# Designing a minibinder against a VapC family toxin

The target is a VapC family toxin from Cyanophyceae, part of a type II toxin-antitoxin system. The sequence used may represent a single domain.

Target sequence: MSESLYLETSVIGYLTARPSQNLIVAANMAVTREWWDNCRSNFEIYVSPVVLDEAGRGDPEMAQKRIEVITDLPFLFDNETVTNLTQEFLQQTNLPLKASDDALHIALATVYSLDYLLTWNCRHIANPNIQKKLSEISTNFGYELPIVCTPYQLLEKNMMLPDEILEEIYKIREEHAKAFNYDPELILADWLERQKQFEKEWKGKIKFIKTPLKKRKEGVSEERV

The site spans helices and adjoining loops, mixing nonpolar and charged side chains. An 87-residue minibinder meets it mainly through the binder's helices 1 and 4.

Starting binder: SPPPPKKKLSKKQKRRRLAIIEIVIRIMKKKGNPNAVKALKALKKEVETSDGDVEDIQKAMKKIFSNSNVSRPIKNLMKVLVVFFAS

Folding the sequences together gives this model.
Amino acid sequence: MSESLYLETSVIGYLTARPSQNLIVAANMAVTREWWDNCRSNFEIYVSPVVLDEAGRGDPEMAQKRIEVITDLPFLFDNETVTNLTQEFLQQTNLPLKASDDALHIALATVYSLDYLLTWNCRHIANPNIQKKLSEISTNFGYELPIVCTPYQLLEKNMMLPDEILEEIYKIREEHAKAFNYDPELILADWLERQKQFEKEWKGKIKFIKTPLKKRKEGVSEERV
Amino acid sequence: SPPPPKKKLSKKQKRRRLAIIEIVIRIMKKKGNPNAVKALKALKKEVETSDGDVEDIQKAMKKIFSNSNVSRPIKNLMKVLVVFFAS
């Protein structure tokens, strides 16, 4: 049978978003579309009530596009075990209380024994700094943590990403790294901030402020924008 | 053992769920699914008129299922709309 996969809300956000001038966001949208169009049939895909709630936030027209993605998908419902594991994740990790929905996504995928959790949320979900602790908590609770990955990682691992898309992503990543002098801490921090601002837009919290990369103006060829 | 406390939706939770239900109605109209539209409109009315008691809304939903010809996926979606969590 096909492997099972929990579709976390950020993936739906990238799948349905309006075109973006943010090159990192645009690259993530392209990768997400590729997986959705050409690879999703390899998986049994599940969502949850919290995914529906998150998908319904922000601009009503965009909320409709996100909800259209999930209306035909099966839902995983909360239960006492999911709630208890969510609380253990929050108590035993460095996840802030405002990340309770992120912990709930992980707990749902874990308690229902899914093979994968697919997400773009690298701050709280696809975060390797906490994944070892999440696995330990899950094992102590009697469960196995799913494989947490991004659409890019899933496609790259299975070599299903077309060469032309891969080349464009490498170009964007190289331009981004150059703008931050190849400092991995600055690159990651900027990437997470861009994703945070993108998510605020569809959650209805963002003010309409266009912020360019802080270091794109320094020492780079204007031909490479 | 004592029964668990009854769940009751706040005004904010009701407003949020009604907004989502309206979106789903529009989607089902676009898909040409009049049975789902009818069932979802009945659910919307029940949520609008209730005091927010989740058990009462769930009872009304079961009656809607008995009185309508909606698919298993639509029934599951309607269940999701009733158990919607505030965050």
């Amino acid at each position: 049978m096909s492997e099972s996969l929990y579709l976390e809300t950020s993936v739906i956000g990238y799948l349905t978003a309006r075109p973006s001038q943010n090159l990192i966001v645009a690259a993530n949208m392209a990768v997400t579309r590729e997986w959705w169009d050409n690879c999703r049939s390899n998986f049994e895909i599940y969502v949850s009530p919290v995914v529906l709630d998150e998908a319904g936030r922000g601009d009503p027209e965009m909320a409709q596009k996100r909800i259209e993605v999930i209306t035909d998908l099966p839902f995983l419902f909360d239960n006492e075990t999911v709630t208890n594991l969510t609380q253990e994740f929050l108590q035993q990790t460095n996840l802030p209380l405002k990340a309770s929905d992120d912990a709930l996504h992980i707990a749902l995928a874990t308690v229902y024994s899914l093979d994968y959790l697919l997400t773009w949320n690298c701050r709280h979900i696809a975060n390797p700094n906490i994944q070892k602790k999440l696995s330990e908590i899950s094992t102590n609770f009697g469960y196995e943590l799913p494989i947490v990955c991004t659409p890019y990682q899933l496609l790259e691992k299975n070599m299903m990403l077309p060469d032309e898309i891969l080349e464009e992503i490498y170009k964007i990543r190289e331009e981004h790294a150059k703008a931050f002098n190849y400092d991995p801490e600055l690159i990651l921090a900027d990437w997470l901030e861009r994703q945070k601002q993108f998510e605020k837009e569809w959650k209805g919290k963002i003010k309409f402020i266009k912020t360019p990369l802080k270091k794109r103006k320094e020492g780079v060829s204007e031909e490479r924008v | 053992s004592p029964p668990p406390p009854k769940k009751k939706l706040s005004k904010k939770q009701k407003r949020r769920r009604l907004a989502i239900i309206e979106i789903v109605i529009r989607i089902m109209k676009k898909k040409g699914n009049p049975n789902a539209v009818k069932a979802l409109k009945a659910l919307k009315k029940e949520v609008e008129t209730s005091d927010g008691d989740v058990e009462d809304i769930q009872k009304a939903m079961k009656k809607i299922f008995s009185n309508s010809n909606v698919s298993r996926p639509i029934k599951n979606l309607m269940k999701v709309l009733v158990v919607f969590f505030a965050s």

All structures and outcomes here are computational predictions, untested by experiment. Each step mutates the working design, the best binder so far, and is compared with it.

## Helix 4 and the target's loops

Q: Step 1 makes Lys79→Gln in helix 4. What happens?

A: The mutation is predicted to impair binding. Lysine packs against target Phe77, whereas the shorter glutamine only grazes it, and binder Ile20 loses contact with target Gly56. Poorer packing may be responsible. The starting binder remains the working design.

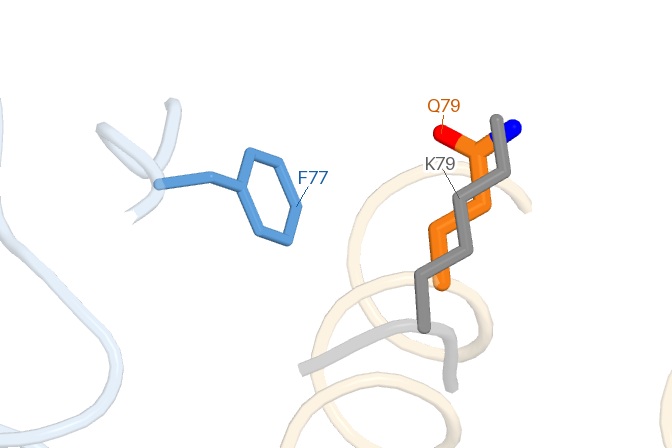
Lys79→Gln beside target Phe77, with the old side chain gray, the new one orange and target residues blue. These views use one predicted model apiece and draw its polar contacts as dashes; the description keeps to bonds found in a majority of the models.

Q: Step 2 combines Pro73→Gln + Phe84→Leu, both in helix 4. How does the pair fare?

A: It is predicted to boost binding greatly. Proline has no stable target contact, but glutamine hydrogen-bonds to target Asp72 and the backbone of target Thr71. Leucine keeps phenylalanine's packing on target Leu52 and Asp53 and adds Pro49, which binder Val83 now touches too. New polar bonds and a closer nonpolar fit could both help, and their contributions cannot be separated. Both mutations enter the working design.

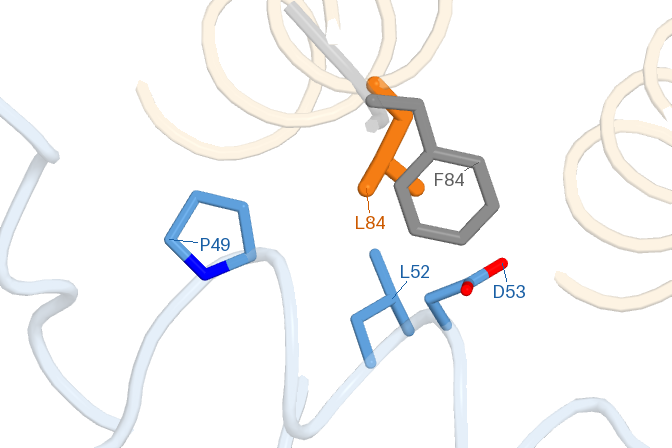
Phe84→Leu with target Pro49, Leu52 and Asp53.

Q: Step 3 repeats Lys79→Gln in this new background. What is the result?

A: Predicted binding is essentially unchanged. Here lysine has no consistent contact and glutamine packs on target Phe77, while binder Arg16 loses a hydrogen bond to the backbone of target Asp53. The effect at position 79 seems to depend on its surroundings. Lysine stays.

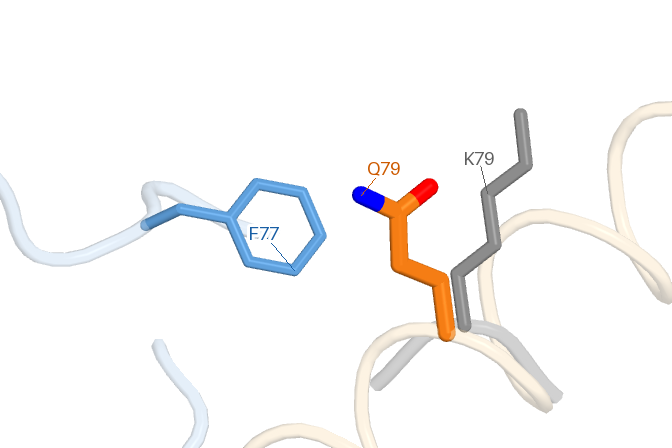
Lys79→Gln near target Phe77.

Q: What does Leu77→His in helix 4 do in step 4?

A: The calculation strongly disfavors it. Leucine packs on target Thr71 and Phe75; with histidine, the binder cannot be placed reliably. A rigid, polar ring probably suits this largely nonpolar spot poorly. Leucine is retained.

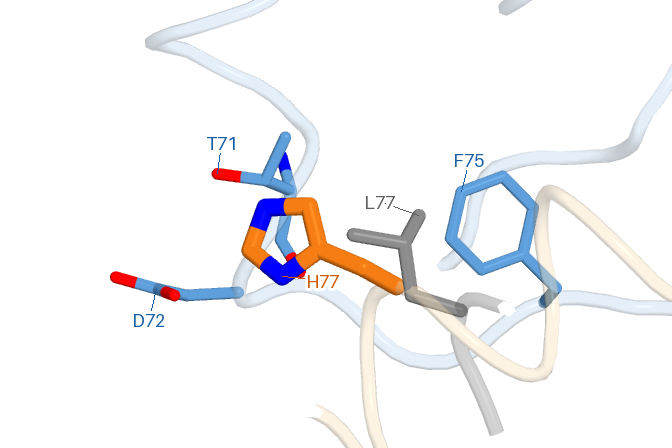
Leu77→His with target Thr71, Asp72 and Phe75, the variant overlaid on the earlier design's pose.

## Helix 1 and the target's helices

Q: Step 5 pairs Ile27→Tyr in helix 1 with Val83→Trp in helix 4. What follows?

A: Together they are predicted to diminish binding sharply. Tyrosine keeps target Glu68, reaches Thr71 and hydrogen-bonds to Asp72, but gives up isoleucine's packing on Gln64 and Ile67. Tryptophan adds target Asp78 to valine's partners, Pro49 and Phe77. Either large ring might disturb the fit despite these new contacts. Neither is kept.

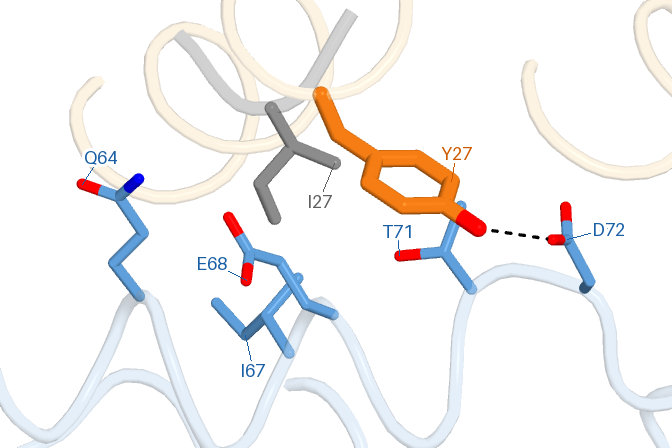
Ile27→Tyr with target Gln64, Ile67, Glu68, Thr71 and Asp72.

Q: In step 6, how does Ile20→Val in helix 1 compare?

A: It is predicted to impair binding. Isoleucine covers target Leu52 and Gly56, while valine reaches only Leu52. Binder Arg16 also loses its hydrogen bond to the target backbone. Glycine has no side chain, so the binder likely needs isoleucine's extra carbon to fill the space above it. Ile20 remains.

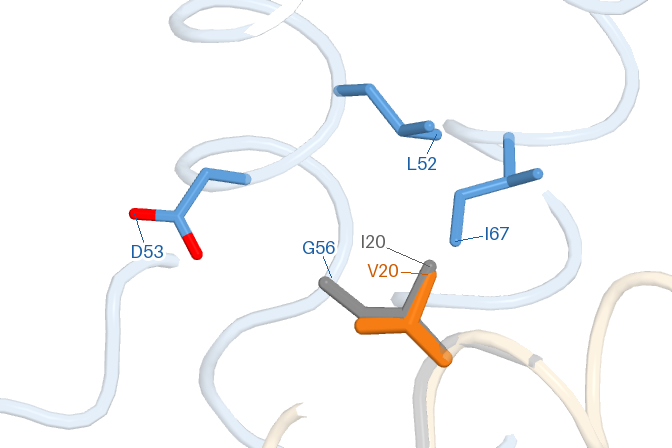
Ile20→Val with target Leu52, Asp53, Gly56 and Ile67.

Q: Step 7 makes Ile23→Val + Val83→Ala, in helices 1 and 4. What is the outcome?

A: The pair is disfavored by the calculation. Position 23 still touches target Gln64 and Ile67, but position 83 loses target Pro49, keeping only Phe77. Binder Arg16 again loses its bond to the target backbone. Smaller side chains may bury too little surface, though neither mutation can be singled out. Both are dropped.

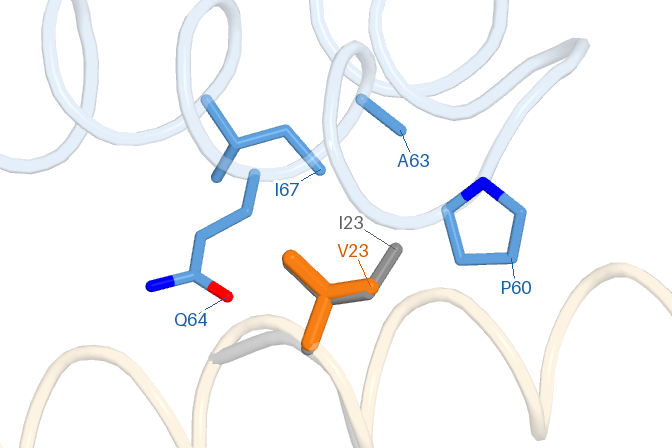
Ile23→Val with target Pro60, Ala63, Gln64 and Ile67.

Q: Step 8 introduces Arg17→Met in helix 1. What changes?

A: This is predicted to diminish binding substantially. Arginine forms a salt bridge with target Asp53, and neutral methionine finds no lasting partner. Binder Arg16 loses its bond to the target backbone, and binder Ile20 comes away from target Leu52 and Gly56. The charge pair appears to anchor this stretch of helix, so arginine stays.

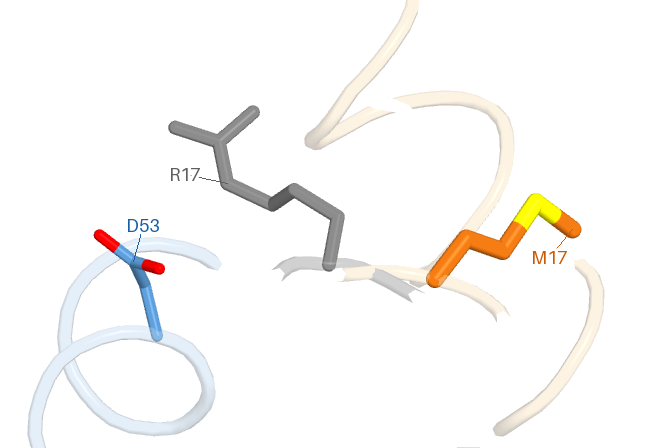
Arg17→Met beside target Asp53.

## The two-helix binding face

Q: How does step 9 turn out, with Lys31→His in helix 1 and Val80→Met in helix 4?

A: The calculation disfavors it heavily. Lysine forms a salt bridge with target Asp72, and valine packs on target Pro49, Phe75 and Phe77, but the variant has no dependable modelled position. Mostly neutral histidine could weaken the charge pairing, and longer methionine could crowd the patch. Either might explain the result, and the working design stands.

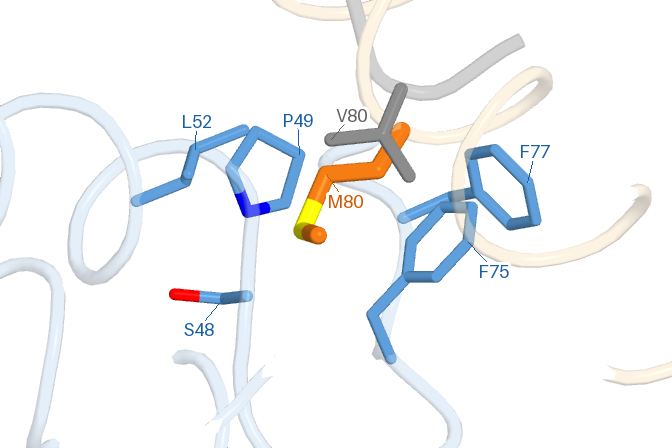
Val80→Met with target Pro49, Leu52, Phe75 and Phe77.

Q: Step 10 tries Ile23→His + Leu77→Phe, one in each helix. What is the effect?

A: The combination is predicted to impair binding severely. Histidine keeps isoleucine's partners, target Gln64 and Ile67, adds Pro60 and Ala63, and hydrogen-bonds to Gln64. Phenylalanine adds target Leu52 to Thr71 and Phe75. These expanded contacts do not explain the loss, though rings may fit less comfortably than branched chains. Neither is adopted.

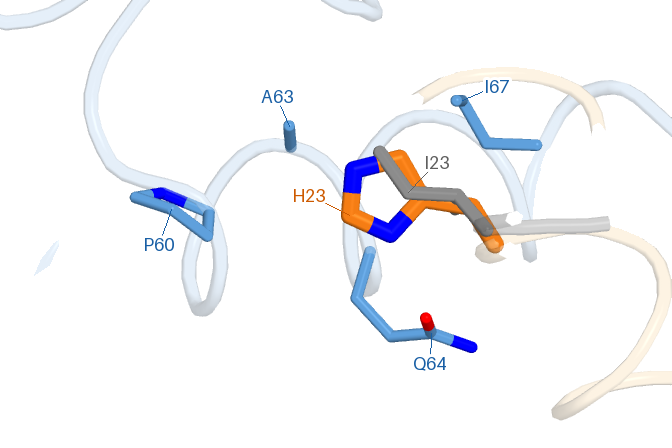
Ile23→His with target Pro60, Ala63, Gln64 and Ile67.

Q: What comes of Val80→Ala in helix 4, in step 11?

A: It is predicted to improve binding. Alanine touches the same target residues as valine: Pro49, Phe75 and Phe77. Binder Ile27 and Met28 now pack on target Thr71, and binder Gln73 trades its hydrogen bond with target Asp72 for one with the backbone of target Leu73. A smaller side chain may let both helices settle closer, consistent with possible crowding by methionine in step 9. Ala80 joins the working design.

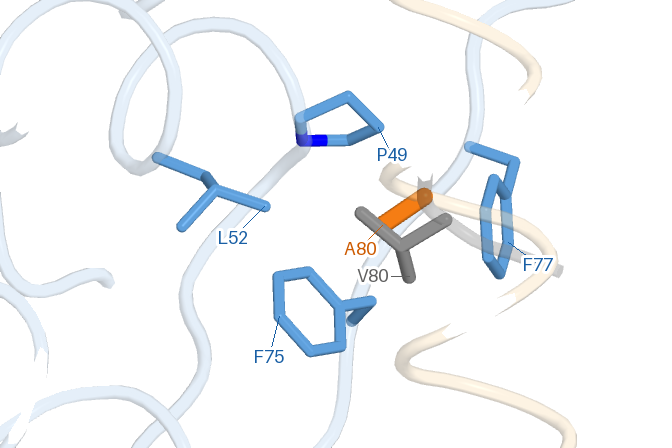
Val80→Ala with target Pro49, Leu52, Phe75 and Phe77.

## The binder's C-terminal region

Q: Step 12 makes Leu84→Ile in helix 4. How does it do?

A: Predicted binding holds about level. Both isomers pack on target Pro49, Leu52 and Asp53, although binder Ile20 loses target Leu52. The patch apparently accepts either branching pattern. Leucine is kept.

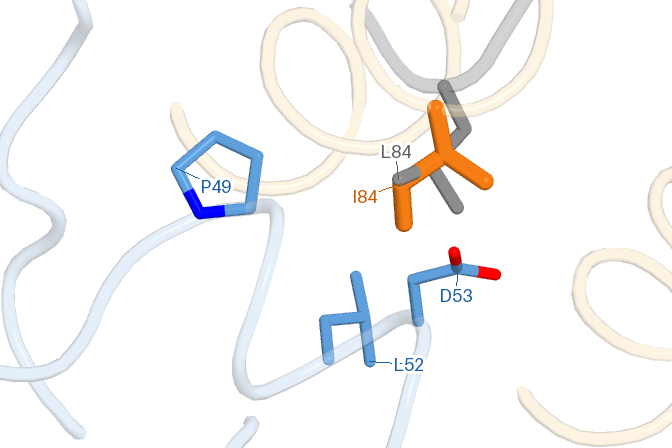
Leu84→Ile with target Pro49, Leu52 and Asp53.

Q: And Ser87→Asn, in the terminal loop, in step 13?

A: The calculation shows no real preference. Neither residue contacts the target consistently, so this swap of small polar groups probably leaves the interface undisturbed. Serine remains.

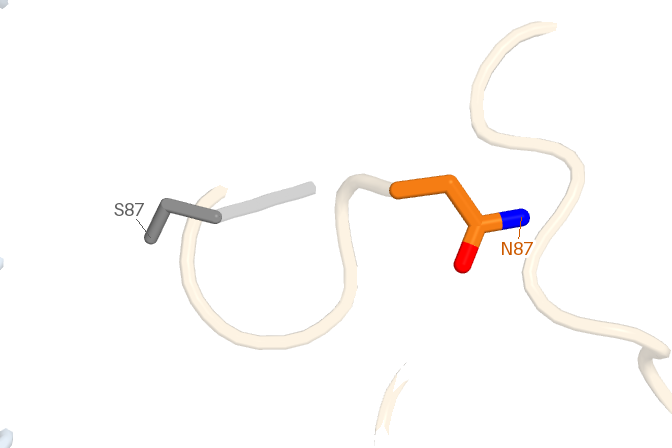
Ser87→Asn, with the old binder overlaid on the new pose and no target residue near enough to draw.

## Around target Thr71

Q: Step 14 combines Ile27→Phe in helix 1 with Lys79→Gln in helix 4. What results?

A: The pair is predicted to diminish binding. Phenylalanine keeps target Glu68 and Thr71 but, like tyrosine earlier, loses Gln64 and Ile67. Binder Met28 and Lys31 lose their contacts with target Thr71, while position 79 still packs on target Phe77. The ring is a plausible cause, but Lys79→Gln was itself unfavorable in step 1. Both are discarded.

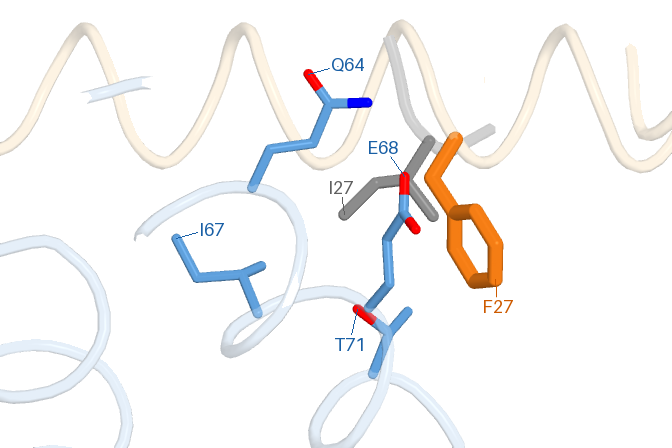
Ile27→Phe with target Gln64, Ile67, Glu68 and Thr71.

Q: Step 15 makes Pro3→Met in the N-terminal loop and Leu77→Trp in helix 4. How do they fare?

A: They are disfavored by the calculation. Position 3 has no stable target contact either way. Tryptophan keeps target Thr71 and Phe75, adds Leu52, Ile67 and Ile70, and hydrogen-bonds to the Thr71 backbone. However, binder Met28 loses its packing on target Thr71, binder Lys31 its hydrogen bond there, and binder Gln73 its packing on target Asp72. The bulky ring may displace its neighbors, though it is not tested alone. Neither mutation is kept.

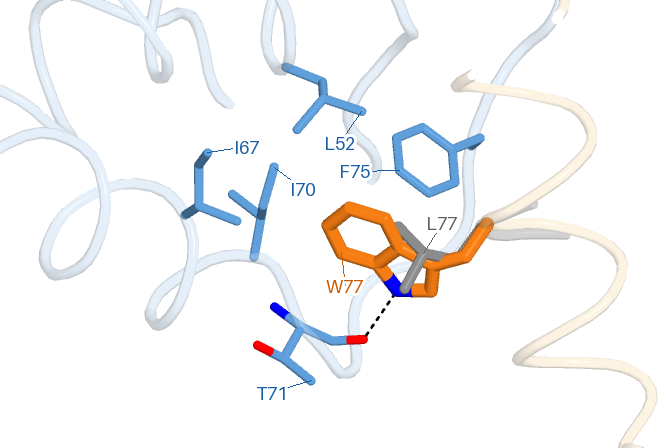
Leu77→Trp with target Leu52, Ile67, Ile70, Thr71 and Phe75.

## What the target wants

The best design carries Pro73→Gln + Val80→Ala + Phe84→Leu. The calculation strongly favors it over the start and models its interface confidently.

Final binder: SPPPPKKKLSKKQKRRRLAIIEIVIRIMKKKGNPNAVKALKALKKEVETSDGDVEDIQKAMKKIFSNSNVSRQIKNLMKALVVLFAS

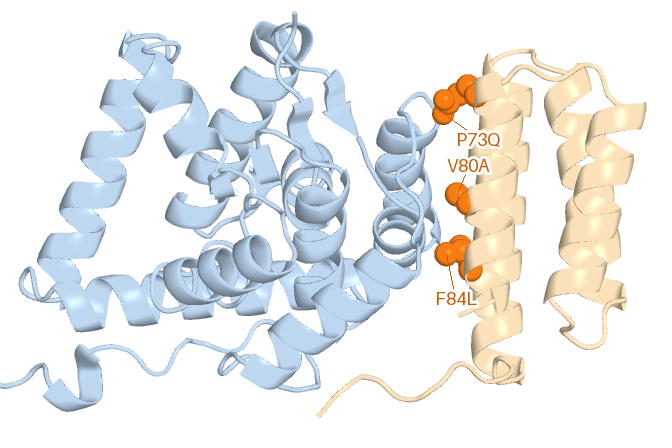
The final complex, with the target pale blue, the binder pale orange and side chains that differ from the start as orange spheres.

The predictions favor a compact nonpolar center. On binder helix 4, that means leucine at 77, small alanine at 80, valine at 83 and leucine or isoleucine at 84, together covering target Pro49, Leu52, Thr71, Phe75 and Phe77. On helix 1, isoleucines at 20, 23 and 27 follow the target surface from Leu52 and Gly56 to Ile67 and Thr71.

Around this center, the favored design places positive charges opposite target acids: binder Arg16 and Arg17 at Asp53, Lys30 at Glu68, and Lys31 at Asp72. Binder Gln73 adds hydrogen bonds to the target backbone. Of these polar positions, only 17 is tested alone.

The predictions argue against removing the charge at binder position 17, shortening Ile20, or placing rings at 23, 27 or 77, although most ring evidence comes from paired mutations. Extra contacts alone do not reliably improve predicted binding at this site.